Engineer: A tyrosine sits in a loop of our target, Plasmodium bis(5'-nucleosyl)-tetraphosphatase [asymmetrical], at a site mixing charged and hydrophobic residues.

The target sequence is: MKINIIKAFGILLCRLKKYNPVTTGDINKFEFLFLKASYADKHWTPPKGLHENNESGLETAVRETLEETGINKDKYKLLNYQKTLKYNVKDKPKETTYYLAMLLNNEENVILSDEHTDYKWIGSHESDTYNLPESLADLLKEAEEFLNKEQL

The starting 70-residue minibinder is: MIDKRALIEALLERARRYSPDPEAVEILAEFVESLVERGKYTDRAVRRVEKYSRDLINGNADPGYDRLPQ

Computed backbone of the complex, before any changes:
Amino acid sequence: MKINIIKAFGILLCRLKKYNPVTTGDINKFEFLFLKASYADKHWTPPKGLHENNESGLETAVRETLEETGINKDKYKLLNYQKTLKYNVKDKPKETTYYLAMLLNNEENVILSDEHTDYKWIGSHESDTYNLPESLADLLKEAEEFLNKEQL
Amino acid sequence: MIDKRALIEALLERARRYSPDPEAVEILAEFVESLVERGKYTDRAVRRVEKYSRDLINGNADPGYDRLPQ
Repeated sequence: MKINIIKAFGILLCRLKKYNPVTTGDINKFEFLFLKASYADKHWTPPKGLHENNESGLETAVRETLEETGINKDKYKLLNYQKTLKYNVKDKPKETTYYLAMLLNNEENVILSDEHTDYKWIGSHESDTYNLPESLADLLKEAEEFLNKEQL
Repeated sequence: MIDKRALIEALLERARRYSPDPEAVEILAEFVESLVERGKYTDRAVRRVEKYSRDLINGNADPGYDRLPQ
């Protein structure tokens, strides 16, 4: 029996929190864009999807981000970090590759497609609140580590 | 625009008929039900249902893999 690995590609889109160190003491500087699915388990993920035609993974991630959030590639800067999450769903292997990007304007509007009903900017400390799987929660912490080393 | 609901339903029926994976087709059916409940019959919704139906028939995608995504 042939086992096909299903591959998805997305943008882990980051922005700086509205930071006030004098009043909050909050050291969590970053939030990441998550979308709530309109069907199935109504789960939270970054924008992502399956590739089409002869797209590269990055081309897929950029197209899916535009389609699902309305945010064009000229509104963010791709960074030199990506991670592929590998997991099984009903005994079928799946991979999702996320490319880290920084939003250029913190007030960019999100315009959802019909596939999602809500969006949130989620900090790594909120992973349990949104029931994120461990691999996604770890991804957020690793992305923050990368961002801090880049002095962002 | 007028026929978009009929097209979406026909695409789901095509997936039901030809897909080798009835569990995955049920996920597409849930998405179509959500569109009907919200009255959302946009060009984007049609394109998404077209893509999912085609992928399901070809065995290349499974919307159910997004149930527990990472």

Analyst: The structures are models, and every effect on binding is a computed estimate, untested by experiment. Each mutant is compared with the parent, the best design so far.

Engineer: Do T42S, R44Y and P69G make this a better binder?

Analyst: Yes, they are predicted to. The start has no reliable pose, whereas this mutant settles with S42 hydrogen-bonded to target D114 and the G69 backbone to target H43. Y44, on helix 3, lies against target E67 and S113 and hydrogen-bonds to E115. The three share the credit and form the new parent.

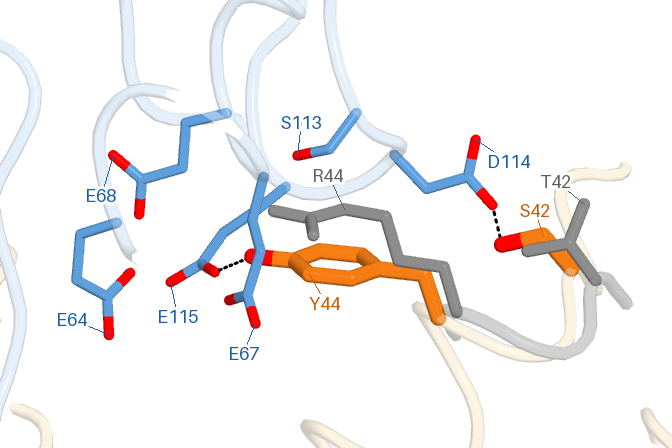
R44Y and T42S near target E67, S113, D114 and E115, with old side chains gray, new ones orange and target residues blue. Only one of the repeated predictions is pictured each time, with dashes for its possible hydrogen bonds; the description keeps to bonds found in a majority of the models.

Engineer: If we swap in R48D, Y65F and Q70F, does the binder hold on any differently?

Analyst: Yes, its predicted hold is far weaker. Binder R48 forms salt bridges with target E64, E68 and E115, which would probably repel aspartate, although the other replacements may contribute. The parent stays.

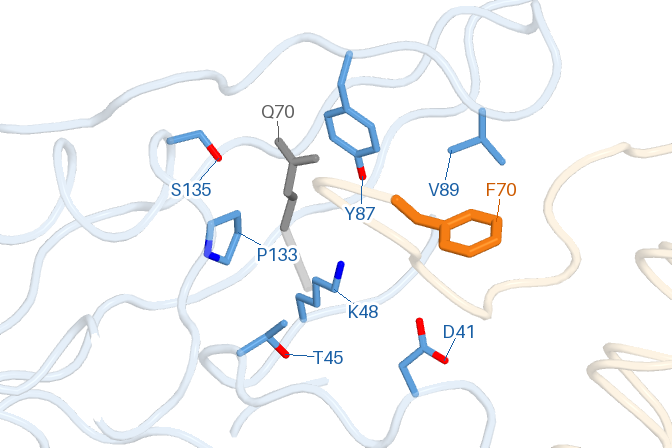
Q70F laid onto the parent's pose, near target Y87, P133 and S135.

Engineer: Do S42R and K51R improve binding?

Analyst: No, modelled binding is far worse. In the parent, S42 hydrogen-bonds to target D114 and K51 rests against target E52. Arginine suits those charges, so its size may be the difficulty at either position.

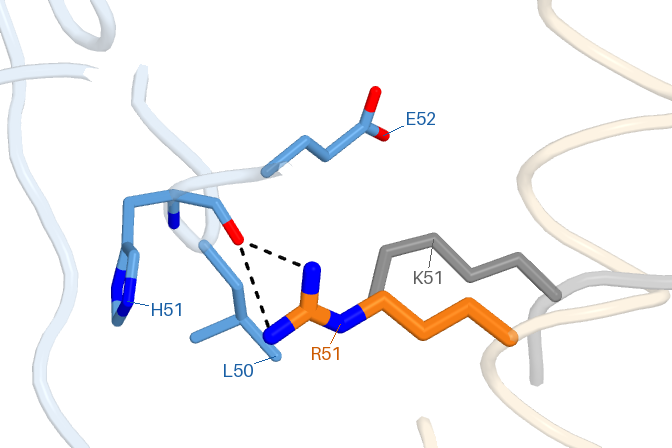
K51R beside target L50, H51 and E52.

Engineer: Does L35R impair binding?

Analyst: Yes, severely in the prediction. Binder L35, on helix 2, sits against target D114. Arginine could in principle pair with that acid, yet no dependable pose emerges, suggesting that leucine's shape or hydrophobicity matters more.

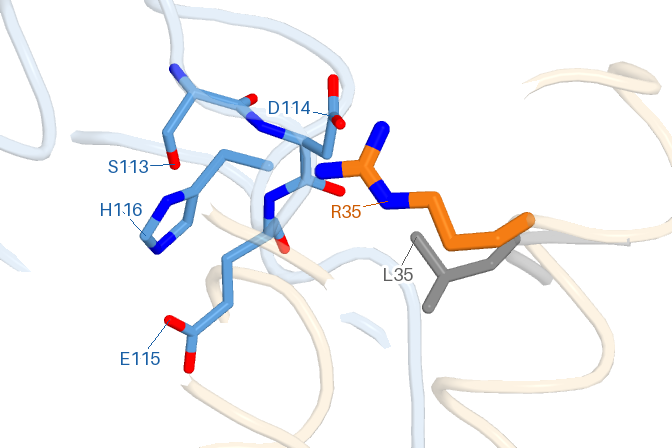
L35R laid onto the parent's pose, near target D114 and E115.

Engineer: Do R38N, R48Y and R67M make a better binder?

Analyst: No, a much worse one is predicted. In the parent, R38 hydrogen-bonds to target S38 and the D114 backbone, R48 pairs with the target's glutamates, and R67 leans on target Y39. All three lose their charge together, so the blame cannot be divided.

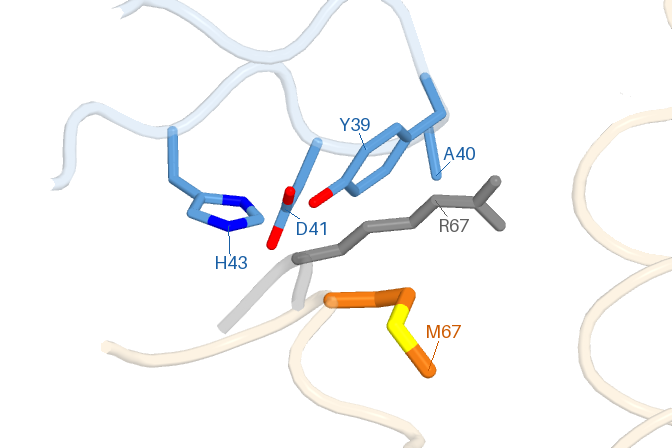
R67M beside target Y39, A40 and H43.

Engineer: With Y41S and R67I swapped in, does the hold change?

Analyst: Yes, the computed hold weakens. Binder Y41 only grazes target D114, while R67 meets target Y39 and, through its backbone, H43. The mutant's placement is uncertain, and either replacement could be responsible.

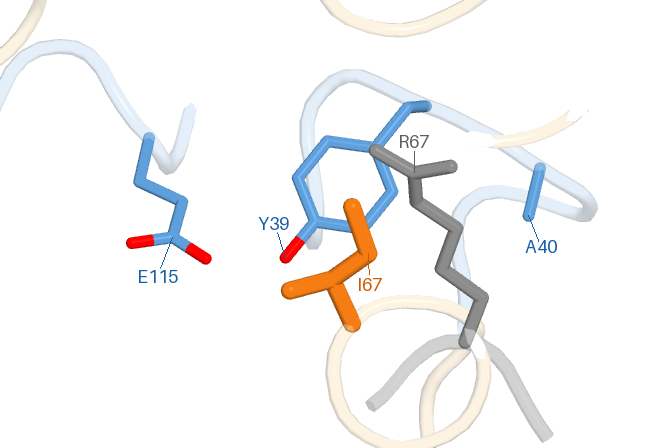
R67I laid onto the parent's pose, near target Y39, A40 and E115.

Engineer: Do R38A, D62I and L68H improve binding?

Analyst: No, they are expected to worsen it. Alanine cannot supply binder R38's hydrogen bonds, which is one plausible cause. Binder D62 merely brushes target I6, and binder L68 bonds to target H43 through its backbone, but neither replacement can be ruled out.

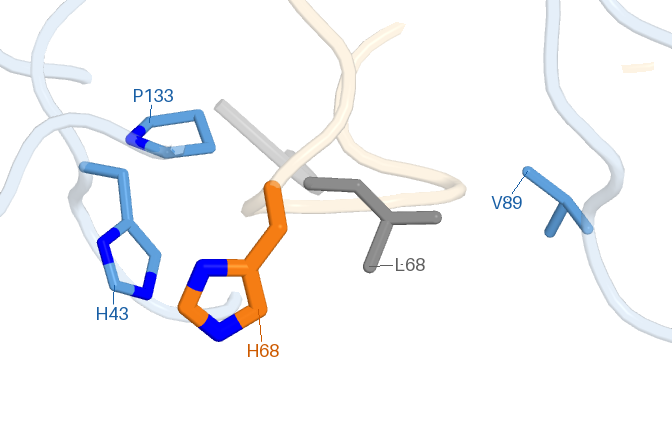
L68H near target H43, V89 and P133.

Engineer: Do D21N, E30N and S42A impair binding?

Analyst: Yes, predicted binding falls sharply. D21N removes the charge that pairs with target K92, S42A removes the hydroxyl facing target D114, and E30N alters the group bonded to the target's A40 backbone. Any of these could matter.

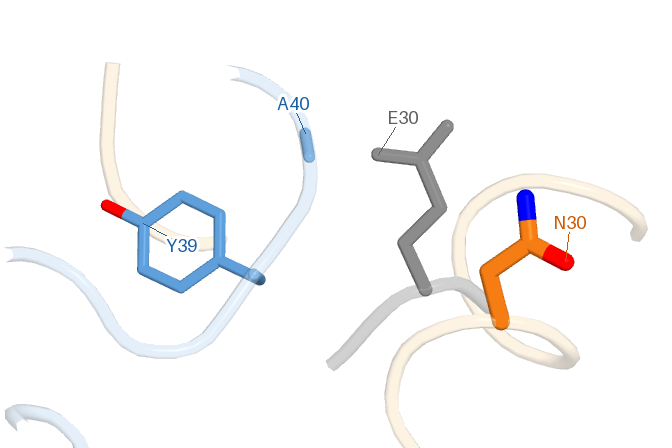
E30N beside target Y39 and A40.

Engineer: Does K51Y make this a better binder?

Analyst: No, a far worse one in the model. Binder K51, on helix 3, lies against target E52, and tyrosine leaves the binder without a settled pose. A flexible, positive chain probably suits that acidic neighbor better than a bulky ring.

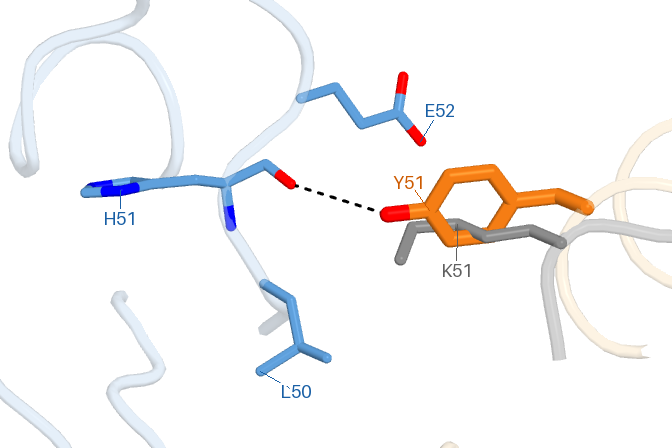
K51Y beside target L50, H51 and E52.

Engineer: If we swap in E30S and P63A, does it hold on differently?

Analyst: Yes, it is predicted to hold on far better. S30 keeps the hydrogen bond to the target's A40 backbone with a shorter, neutral chain. A63 just reaches target L50, and removing proline may steady helix 4. Binder D62, Y65 and L68 gain contacts with target N4, K92 and K90 respectively, while binder D21 loses its salt bridge and Y44 its contacts with target E67 and E115. Both replacements enter the parent, their effects unseparated.

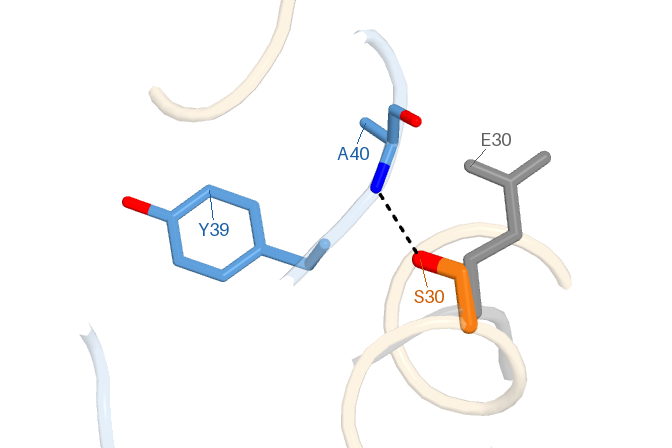
E30S beside target Y39 and A40.

Engineer: Does L35N improve binding?

Analyst: No, computed binding is much worse. Asparagine scarcely reaches target D114, where leucine sits snugly, and binder R38 loses its bond to target S38. Together with L35R, this suggests that the position needs a hydrophobic side chain.

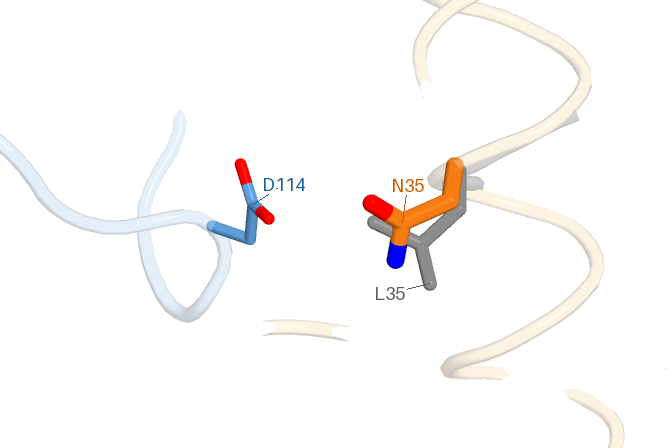
L35N beside target D114.

Engineer: Does R67A impair binding?

Analyst: No, it improves predicted binding and joins the parent. Alanine still rests on target Y39, but gives up arginine's hydrogen bond to it and the salt bridge with target E115. Binder Y44 now bonds to E115 in place of binder Y52. A small residue may fit more easily here, though the contacts don't clearly explain the gain.

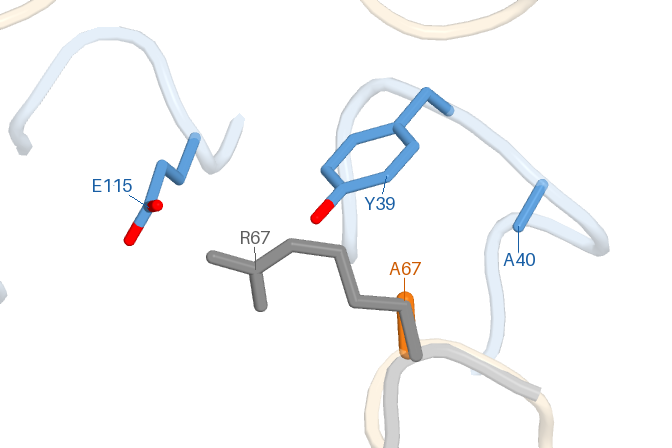
R67A near target Y39, A40 and E115.

Engineer: Do E23K, F31R and D66E make a better binder?

Analyst: No, a far poorer one is expected. E23K reverses the charge paired with target K90, and F31R removes a ring lying on target Y39 and E115. D66E lengthens the acid bridging target K48 and K94. Each is a plausible cause.

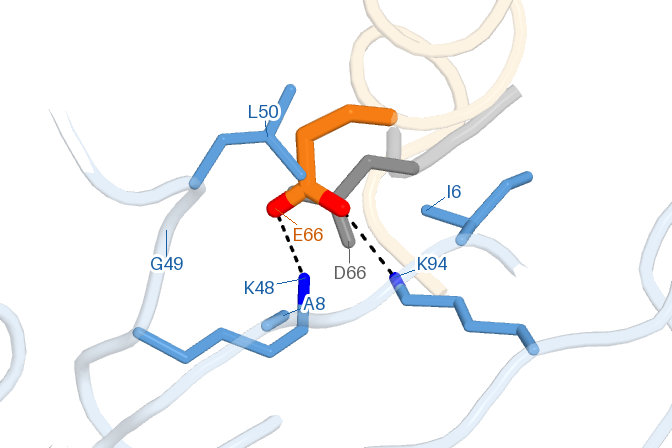
D66E near target K48, L50 and K94.

Engineer: With S30N, Y65R and A67L swapped in, is the hold different?

Analyst: Yes, the modelled hold is much weaker. Y65R puts positive charge where tyrosine lies against target K90 and K92, inviting repulsion. The other two enlarge small residues facing target A40 and Y39, and may crowd that loop.

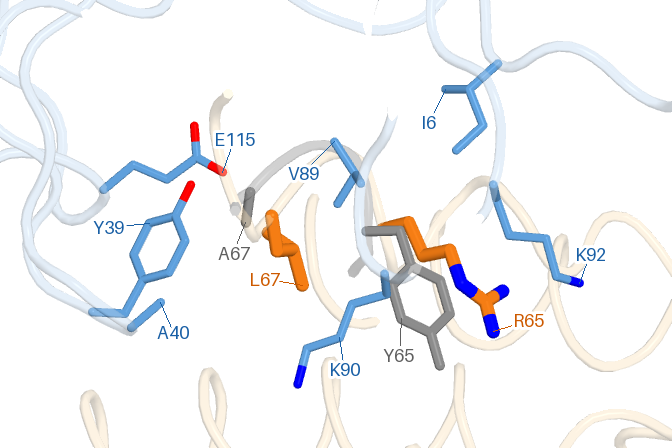
Y65R and A67L near target Y39, A40, K90 and K92.

Engineer: Do R48K, G64L and Q70F improve binding?

Analyst: Yes, in the prediction, and all three are kept. F70 loses glutamine's hydrogen bond to target S135 but extends its packing from Y87 and P133 to L85 and L136, a hydrophobic patch suited to a ring. Binder K48 pairs with target E67, where arginine pairs with E52 and E115, and binder L64 makes no lasting contact. Q70F also appears in an earlier, much poorer mutant, so its own contribution remains unproven.

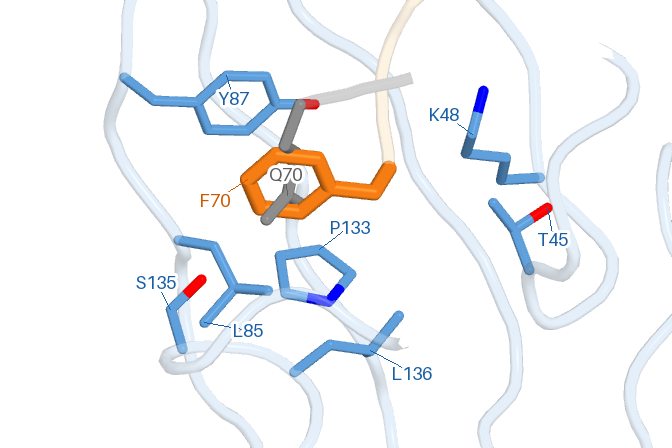
Q70F, with the old binder laid onto the new pose, near target L85, Y87, P133 and L136.

Engineer: Does F31M impair binding?

Analyst: Yes, predicted binding is greatly impaired. Methionine touches target Y39 and E115 just as phenylalanine does, so the local contacts don't explain it. Elsewhere, packing against target K90, K92 and K94 is reduced, while contacts with D114 and E67 appear. The rigid ring may help set the binder's orientation.

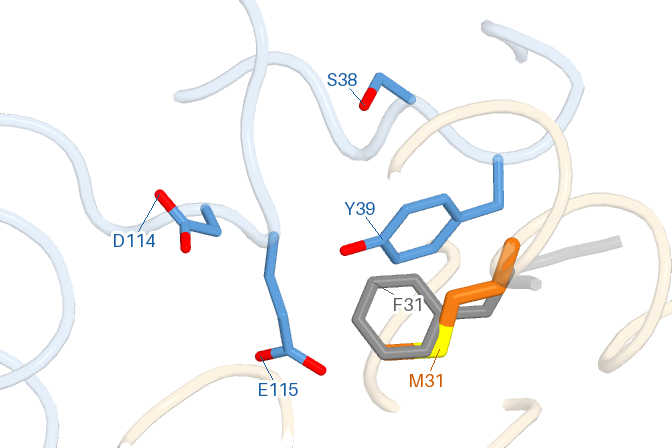
F31M near target S38, Y39, D114 and E115.

Engineer: Do E23A, F31W and F70Q make a better binder?

Analyst: No, a far worse one is computed. A23 loses the salt bridge with target K90, and Q70 regains the bond to target S135 but leaves L85. W31 adds hydrogen bonds to target S38 and the D114 backbone, so extra contacts alone are no guarantee. The parent stays.

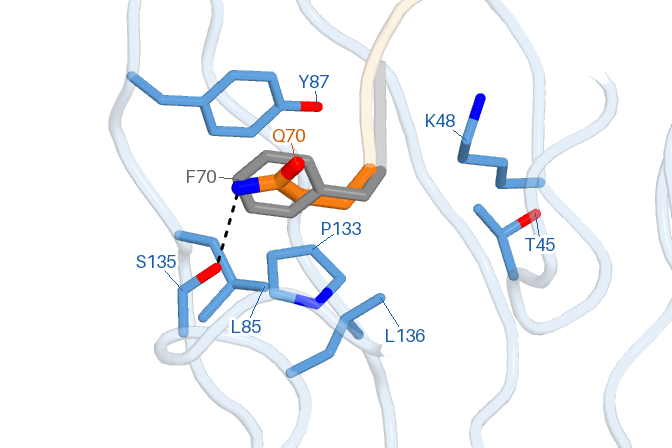
F70Q near target L85, Y87, S135 and L136.

Engineer: Which design comes out best overall?

Analyst: The one carrying E30S, T42S, R44Y, R48K, P63A, G64L, R67A, P69G and Q70F. It has a confidently modelled interface and is predicted to bind far better than the start.

Its sequence is: MIDKRALIEALLERARRYSPDPEAVEILASFVESLVERGKYSDYAVRKVEKYSRDLINGNADALYDALGF

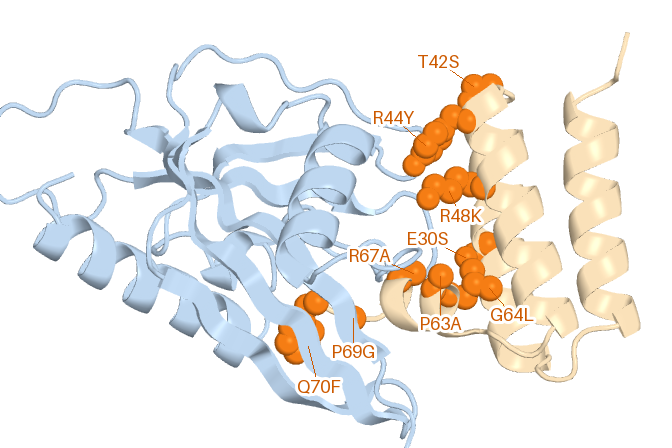
The final complex, with the target pale blue, the binder pale orange and side chains that differ from the start as orange spheres.

Engineer: What does this target want from a binder?

Analyst: Around target Y39 and A40, the predictions favor phenylalanine at binder position 31 and small residues at 30 and 67. Along the target's D114 and E115 loop, they favor hydrogen-bond donors such as binder R38, S42 and Y52, with leucine retained at 35. Positive side chains at binder 48 and 51 appear to suit the nearby glutamates.

The target's lysines are best matched by the binder acids E23 and D66 and by the ring of Y65. In the favored design, binder F70 covers the hydrophobic patch around target Y87.

The predictions argue most directly against polar residues at binder 35, tyrosine at 51, methionine at 31 and arginine at 67. Less certainly, since those replacements come in groups, they disfavor placing like charges opposite the target's glutamates or lysines.